# Mutating a minibinder against a bacterial DUF3168 domain-containing protein

Target, a bacterial DUF3168 domain-containing protein: MTADSQWAVQSALYDSLCGDSQLISLLKNGAESIFDAVPDDAALPCLVMAGMRTEAFETQAGGGMKILLSLESYSRYRGMRELKMIMQAVYDHLHGKDDLLVAGHHVIDCRFLSSRTLMDEDGLTRRAVQNFEILTEPAL

Starting minibinder: GLSIKERLLFIIDSLDGIAAIGLSKVENADPSGSDSKKEKKKIRKRILLFDYELYELKQYVENQ

The two are predicted to dock like this:
Amino acid sequence: MTADSQWAVQSALYDSLCGDSQLISLLKNGAESIFDAVPDDAALPCLVMAGMRTEAFETQAGGGMKILLSLESYSRYRGMRELKMIMQAVYDHLHGKDDLLVAGHHVIDCRFLSSRTLMDEDGLTRRAVQNFEILTEPAL
Amino acid sequence: GLSIKERLLFIIDSLDGIAAIGLSKVENADPSGSDSKKEKKKIRKRILLFDYELYELKQYVENQ
């Protein structure tokens, strides 16, 4: 897979997340609070597409790409409720997703792998990391 | 005789070949309606996911 293919998947995923009214209603500035890198002064809560790693796989049926995706959510609510609501909305949007349109690629499935939560170094900001596996095949 | 590793790799490769045949047959099927297209998509997805799990298992077995 080329760098262009990763950008295409990232762009399609960004657009998909921005279109989820349930998810964006939980973010400070709606879809404008979904980033590909945390701004210095991001308004919270927000969602960040933190990482993407791609591996090819080949089979007798043709194969495809495996993409490991990390999403990070940030919250300063005094408790876990806000962060957990965002985590649930992200999970509901991505887990089992097979209708993501990407130029040259068809997403077969998106599978939740793991999550964890932590407190950032400032002692005020809670962060969730959610990891997903995306499987694709070449589009004809 | 064959080791357990060799037997597992044979079974995995055989199943991968069967999945490839199944995928070809599903893709060549002529759906005659929207329900048939939806069912074809579901069957196709299950074959592709099965095939991916075989790939993962093969990688694991080869590294034993």

All structures and binding outcomes here were computed, and none was measured.

## Step 1: A20M and L49F

In the starting binder, A20 on helix 1 rested against target Q60 and A61, and L49 on helix 2 against target I108 and D109. Per the predictions, A20M with L49F appeared to compromise binding. The mutant could not be placed reliably on the target. Either larger side chain may have crowded its site, and the starting sequence remained the working design.

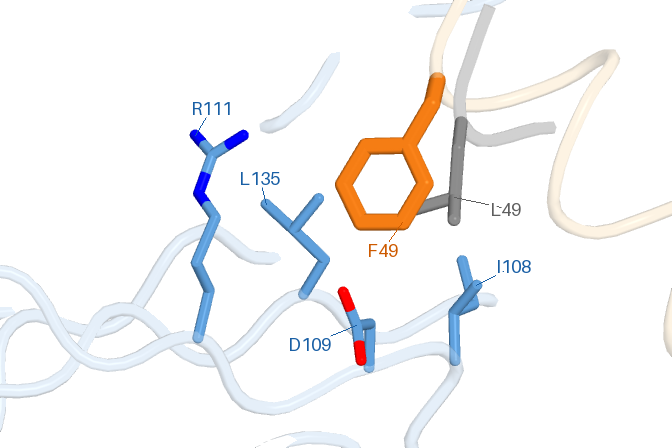
Close-up of L49F, with the old side chain in gray, the new one in orange, and target I108, D109, R111 and L135 in blue. In every panel, a dashed line is a polar contact in that particular model; the text goes by what most predictions agree on, which may be fewer bonds.

## Step 2: K42E

Binder K42, on helix 2, had no lasting contact with the target. The binder with K42E was predicted to underperform the working design. No dependable bound structure emerged, and the contacts did not explain the loss. K42 stayed.

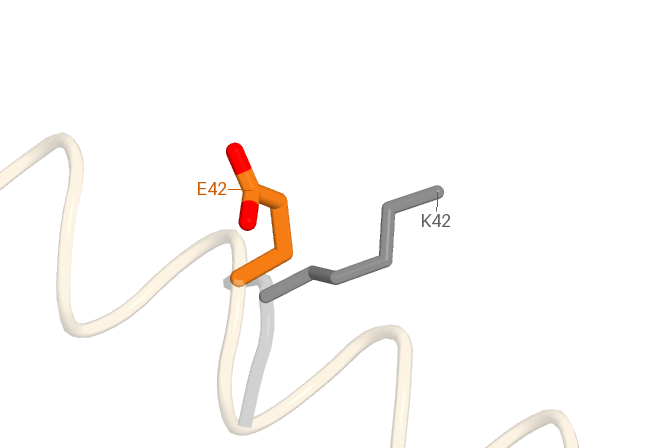
Close-up of K42E, with no target residue near enough to be drawn.

## Step 3: D16H and R44N

Binder D16 on helix 1 lay against target Q60 and hydrogen-bonded to its backbone, while R44 on helix 2 formed a salt bridge with target E137. Computed binding after D16H and R44N was worse than that of the working design. The binder's placement became uncertain, and both mutations were dropped. Neutral asparagine cannot form a salt bridge, which may have contributed.

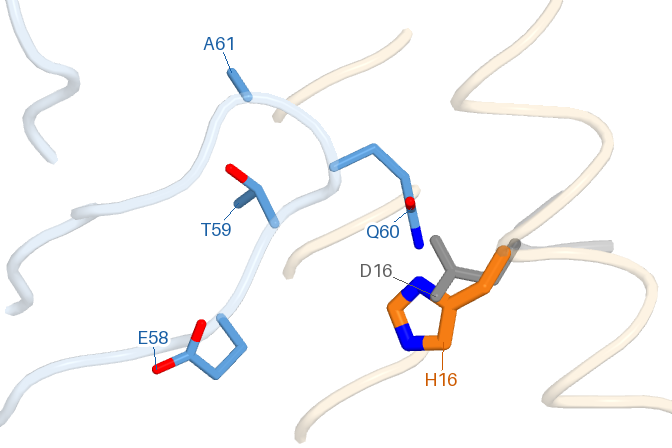
D16H beside target E58, T59, Q60 and A61.

## Step 4: L49M and E56F

On helix 2, binder L49 touched target I108 and D109, and E56 paired with target K66. After L49M and E56F, the binder showed a predicted loss in affinity relative to the working design. With no trustworthy model of the complex, the loss could not be traced to either mutation. Neither was kept.

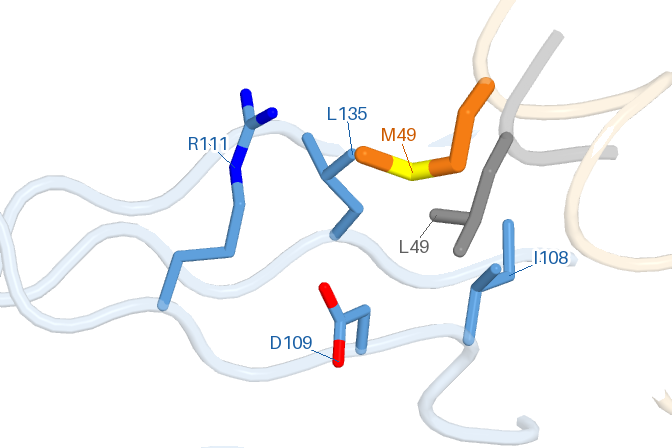
L49M with target I108, D109, R111 and L135.

## Step 5: D51A and Y55W

On helix 2, binder D51 touched and hydrogen-bonded to target T59, and Y55 leaned on target F57 and T59. The predictions put D51A with Y55W far ahead of the working design.

A51 still met target T59, without the hydrogen bond. Binder W55 spread across target E55, F57 and E58, and binder D16 gained contact with T59. The broad indole may have covered the target strand better, and alanine may have eased the fit against the loop, but their contributions were not separated. Both entered the working design.

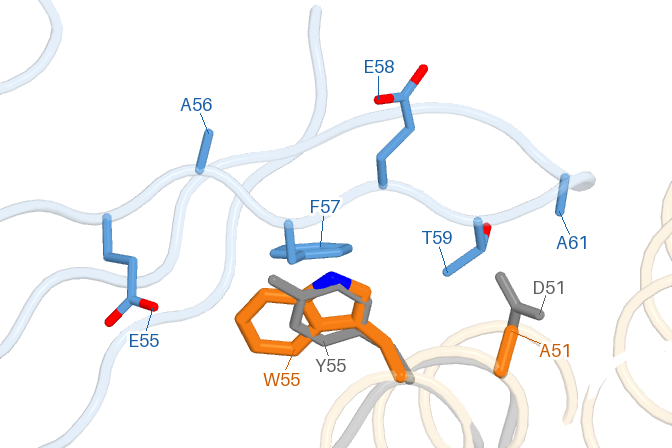
Y55W and D51A with target E55, F57, E58 and T59.

## Step 6: D16N and K45Y

Binder D16 touched target T59 and Q60 and hydrogen-bonded to the Q60 backbone. Binder K45, on helix 2, formed salt bridges with target D98 and D109. As modelled, D16N with K45Y appeared to compromise binding severely. No reliable bound arrangement was found, possibly because the acidic target residues had lost their positive partner. The pair was discarded.

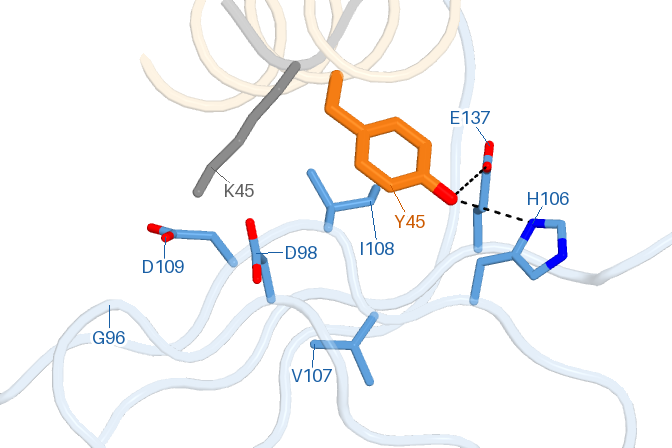
K45Y near target D98, I108 and D109.

## Step 7: K45Y

This step replaced binder K45, the partner of target D98 and D109, while leaving D16 intact. The binder with K45Y was predicted to underperform the working design by a wide margin. Its position was again unresolved, so K45Y sufficed for a large loss without D16N. A bulky, neutral ring probably suited this acidic patch poorly, and K45 was retained.

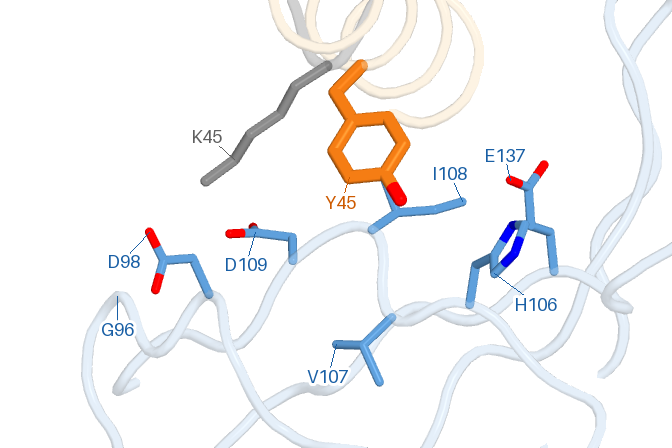
K45Y among target G96, D98, H106, I108 and D109.

## Step 8: L48F and A51N

On helix 2, binder L48 sat against target I108, and A51 against target T59. Predicted binding after L48F and A51N was worse than that of the working design. F48 reached target F57 and E137 as well as I108, and N51 still touched T59, but binder L49 lost its contact with I108. Extra bulk at either position may have shifted the helix. Neither mutation was carried forward.

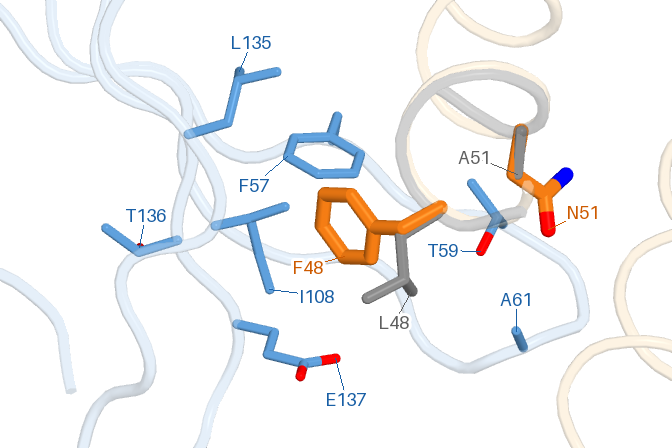
L48F and A51N with target F57, T59, I108 and E137.

## Step 9: R44Q and K45Q

Binder R44 was salt-bridged to target E137, and K45 to target D98 and D109. After R44Q and K45Q, the binder showed a loss in computed affinity relative to the working design. Q44 made no persistent contact, while Q45 lay against target I108 and hydrogen-bonded to its backbone. That bond apparently could not make up for the missing charge pairs, and both basic residues stayed.

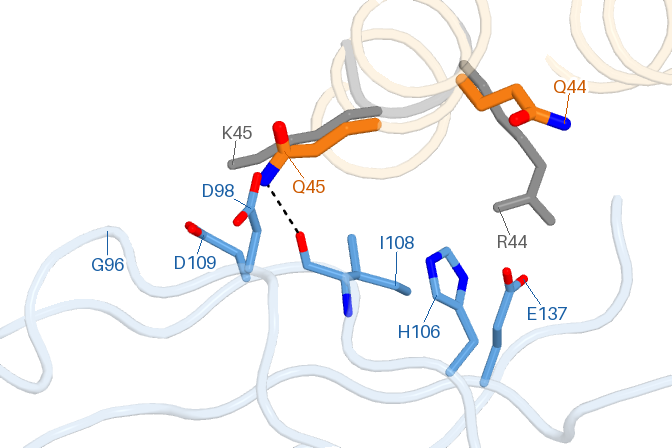
K45Q and R44Q with target D98, I108, D109 and E137.

## Step 10: D13N and R44H

Binder D13, on helix 1, hydrogen-bonded through its backbone to target Q60, and R44 paired with target E137. The binder with D13N and R44H was expected to come out far behind the working design.

N13 kept the backbone bond, and H44 touched target E137 with a hydrogen bond in place of the salt bridge. Binder K45 gained contact with target I108, and binder L48 with E137. Histidine is shorter than arginine and mostly neutral, so the lost charge pair was a plausible cause, although D13N could have contributed. Both were dropped.

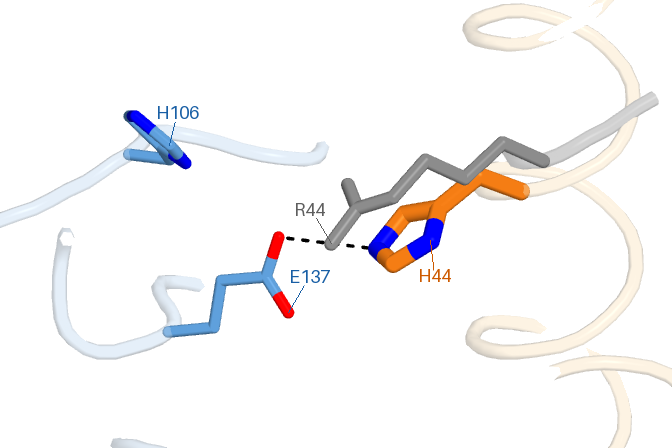
R44H beside target H106 and E137.

## Step 11: D13K and L49F

The backbone of binder D13 bonded to target Q60, and L49 nestled against target I108 and D109. Per the calculations, D13K with L49F appeared to weaken binding greatly. The complex could not be modelled with confidence, and the working design stood. L49F had also been part of the loss in step 1, suggesting a poor fit for the ring, but the charge reversal at position 13 may have mattered too.

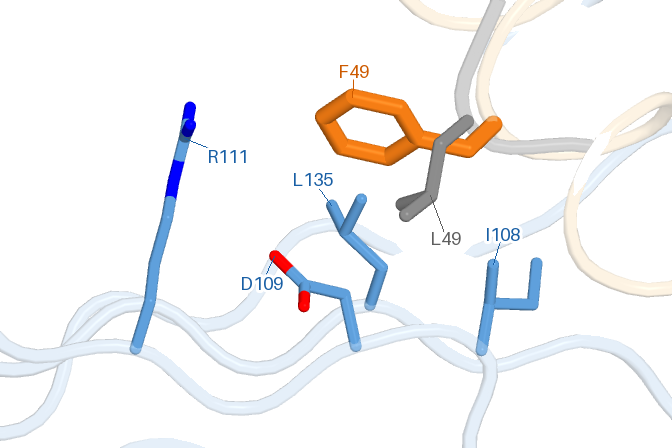
L49F with target I108, D109, R111 and L135.

## Step 12: A51G

Binder A51 rested on target T59. The binder with A51G was predicted to outbind the working design. G51 only grazed T59. Glycine usually costs helix stability, so the gain suggested that leaving room for the target loop mattered more here. A51G joined the working design.

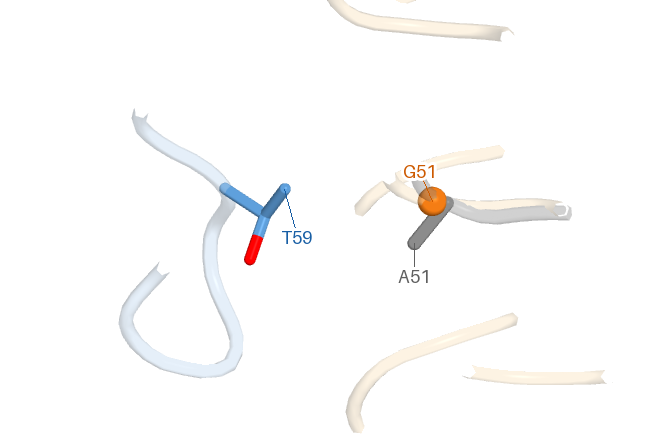
A51G beside target T59.

## Step 13: L23V and E56K

Binder L23, on helix 1, just brushed target A61. Binder E56 formed a salt bridge with target K66 but also sat near the negative target E133. After L23V and E56K, the binder showed a predicted gain in affinity over the working design.

V23 remained in marginal contact with target A61, and K56 lost the salt bridge and lay near the positive target R111. Binder L49 picked up contact with target D109, while binder W55 lost contact with target E55. One like-charge neighbour had replaced another, so the contacts offered no clear explanation. Both mutations were carried forward.

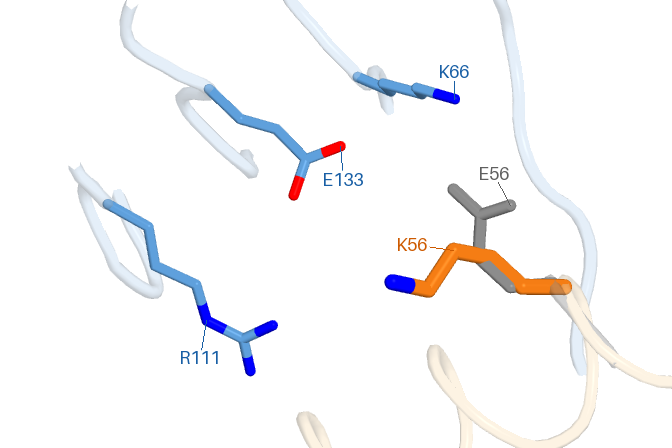
E56K with target K66, R111 and E133.

## Step 14: E53N

Binder E53, on helix 2, formed a salt bridge with target R111. In the predictions, E53N came out about level with the working design. N53 had no stable target contact, suggesting that the bridge contributed little, as is common for charge pairs exposed to water. The working design kept E53.

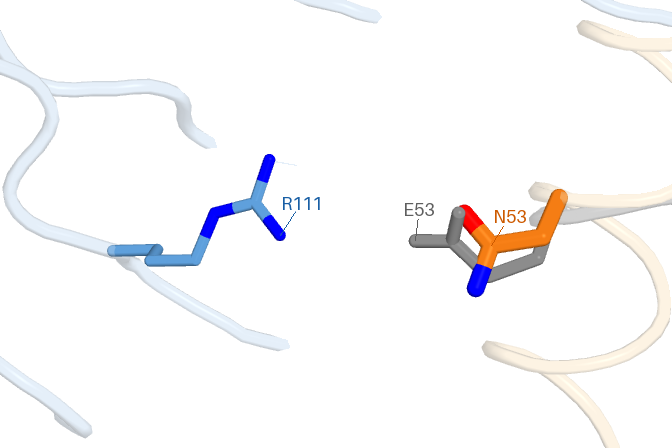
E53N beside target R111.

## Step 15: V23L and G51A

Binder V23 and G51 made only glancing contact with target A61 and T59, respectively. As computed, restoring leucine and alanine appeared to compromise binding heavily. L23 still hardly reached A61, A51 pressed on T59 again, and the backbone of binder G17 gained a hydrogen bond to target Q60. Crowding by the restored methyl group would agree with step 12, though V23L may have shared the cost. V23 and G51 stayed.

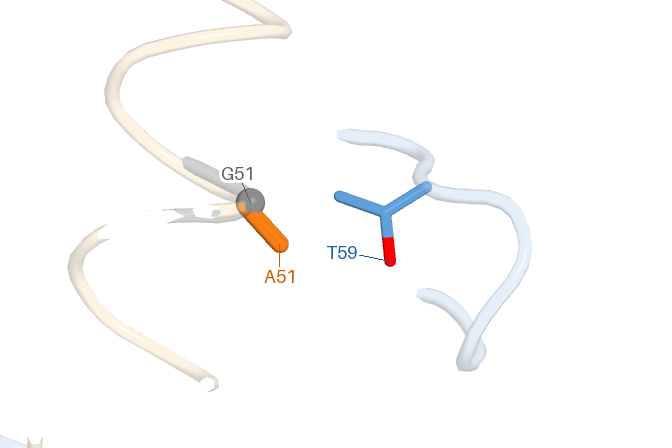
G51A beside target T59.

## Step 16: L48F and Y52V

Binder L48 touched target I108. Y52, a turn further along helix 2, lay against target F57, K66, E133 and L135 and hydrogen-bonded to E133. The binder with L48F and Y52V was predicted to underperform the working design.

F48 touched target F57, A61 and I108, while V52 kept only F57 and L135. Binder V23 settled against target A61, and binder W55 reached target E55 and A56. However, binder K45 lost its bridge to target D98, and binder L49 lost target I108, as in step 8. The phenylalanine may have displaced its neighbours, or the tyrosine's contacts may have been missed. Neither mutation was kept.

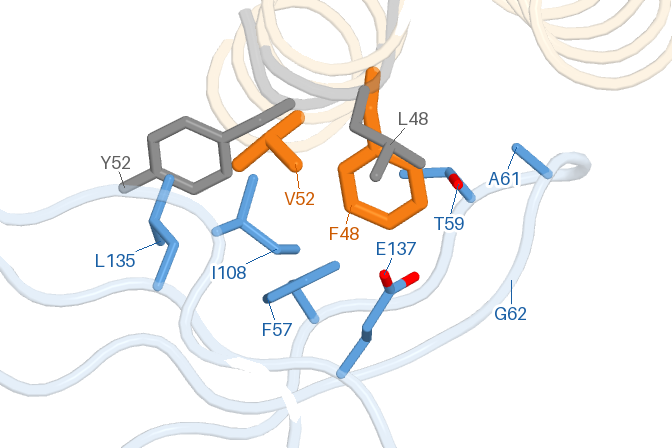
Y52V and L48F with target F57, A61, I108 and L135.

## The final design and what the target favors

The best design was the one from step 13. It carried L23V, D51G, Y55W and E56K, was predicted to bind far better than the start, and had a confidently modelled interface.

Final sequence: GLSIKERLLFIIDSLDGIAAIGVSKVENADPSGSDSKKEKKKIRKRILLFGYELWKLKQYVENQ

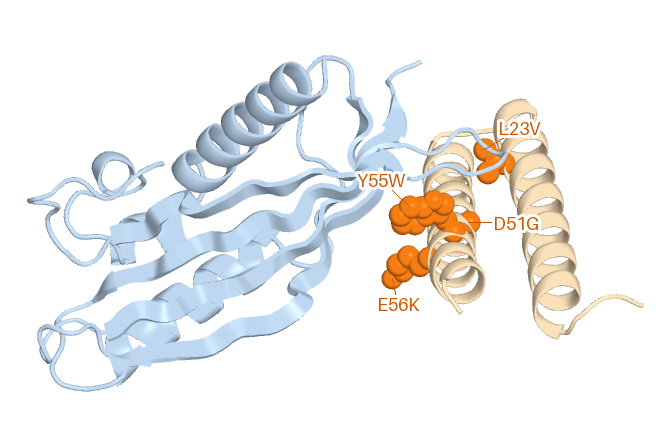
The final complex, with the target in pale blue, the binder in pale orange, and side chains that differ from the start as orange spheres.

The predictions favored positive side chains on binder helix 2 facing the target's acidic residues: K45 for D98 and D109, and R44 for E137. The evidence was firmest for K45, since R44 was never changed alone. Further along, the favored binder had L48 and L49 against target I108, Y52 across target F57, K66, E133 and L135, and W55 over target F57 and E58. These preferences came from paired mutations, whereas glycine's advantage over alanine at position 51, opposite target T59, was seen in isolation. On helix 1, binder D13, D16 and A20 held the target loop around Q60 through hydrogen bonds and close packing.

Not every salt bridge counted: binder E53 appeared dispensable, and E56 gave way to lysine alongside L23V. Nor did added contacts ensure better predicted binding. The predictions argued against neutralizing binder positions 44 and 45, reversing the charge at 42 and adding bulk at 51, and more tentatively against phenylalanine at 48 or 49 and shrinking Y52.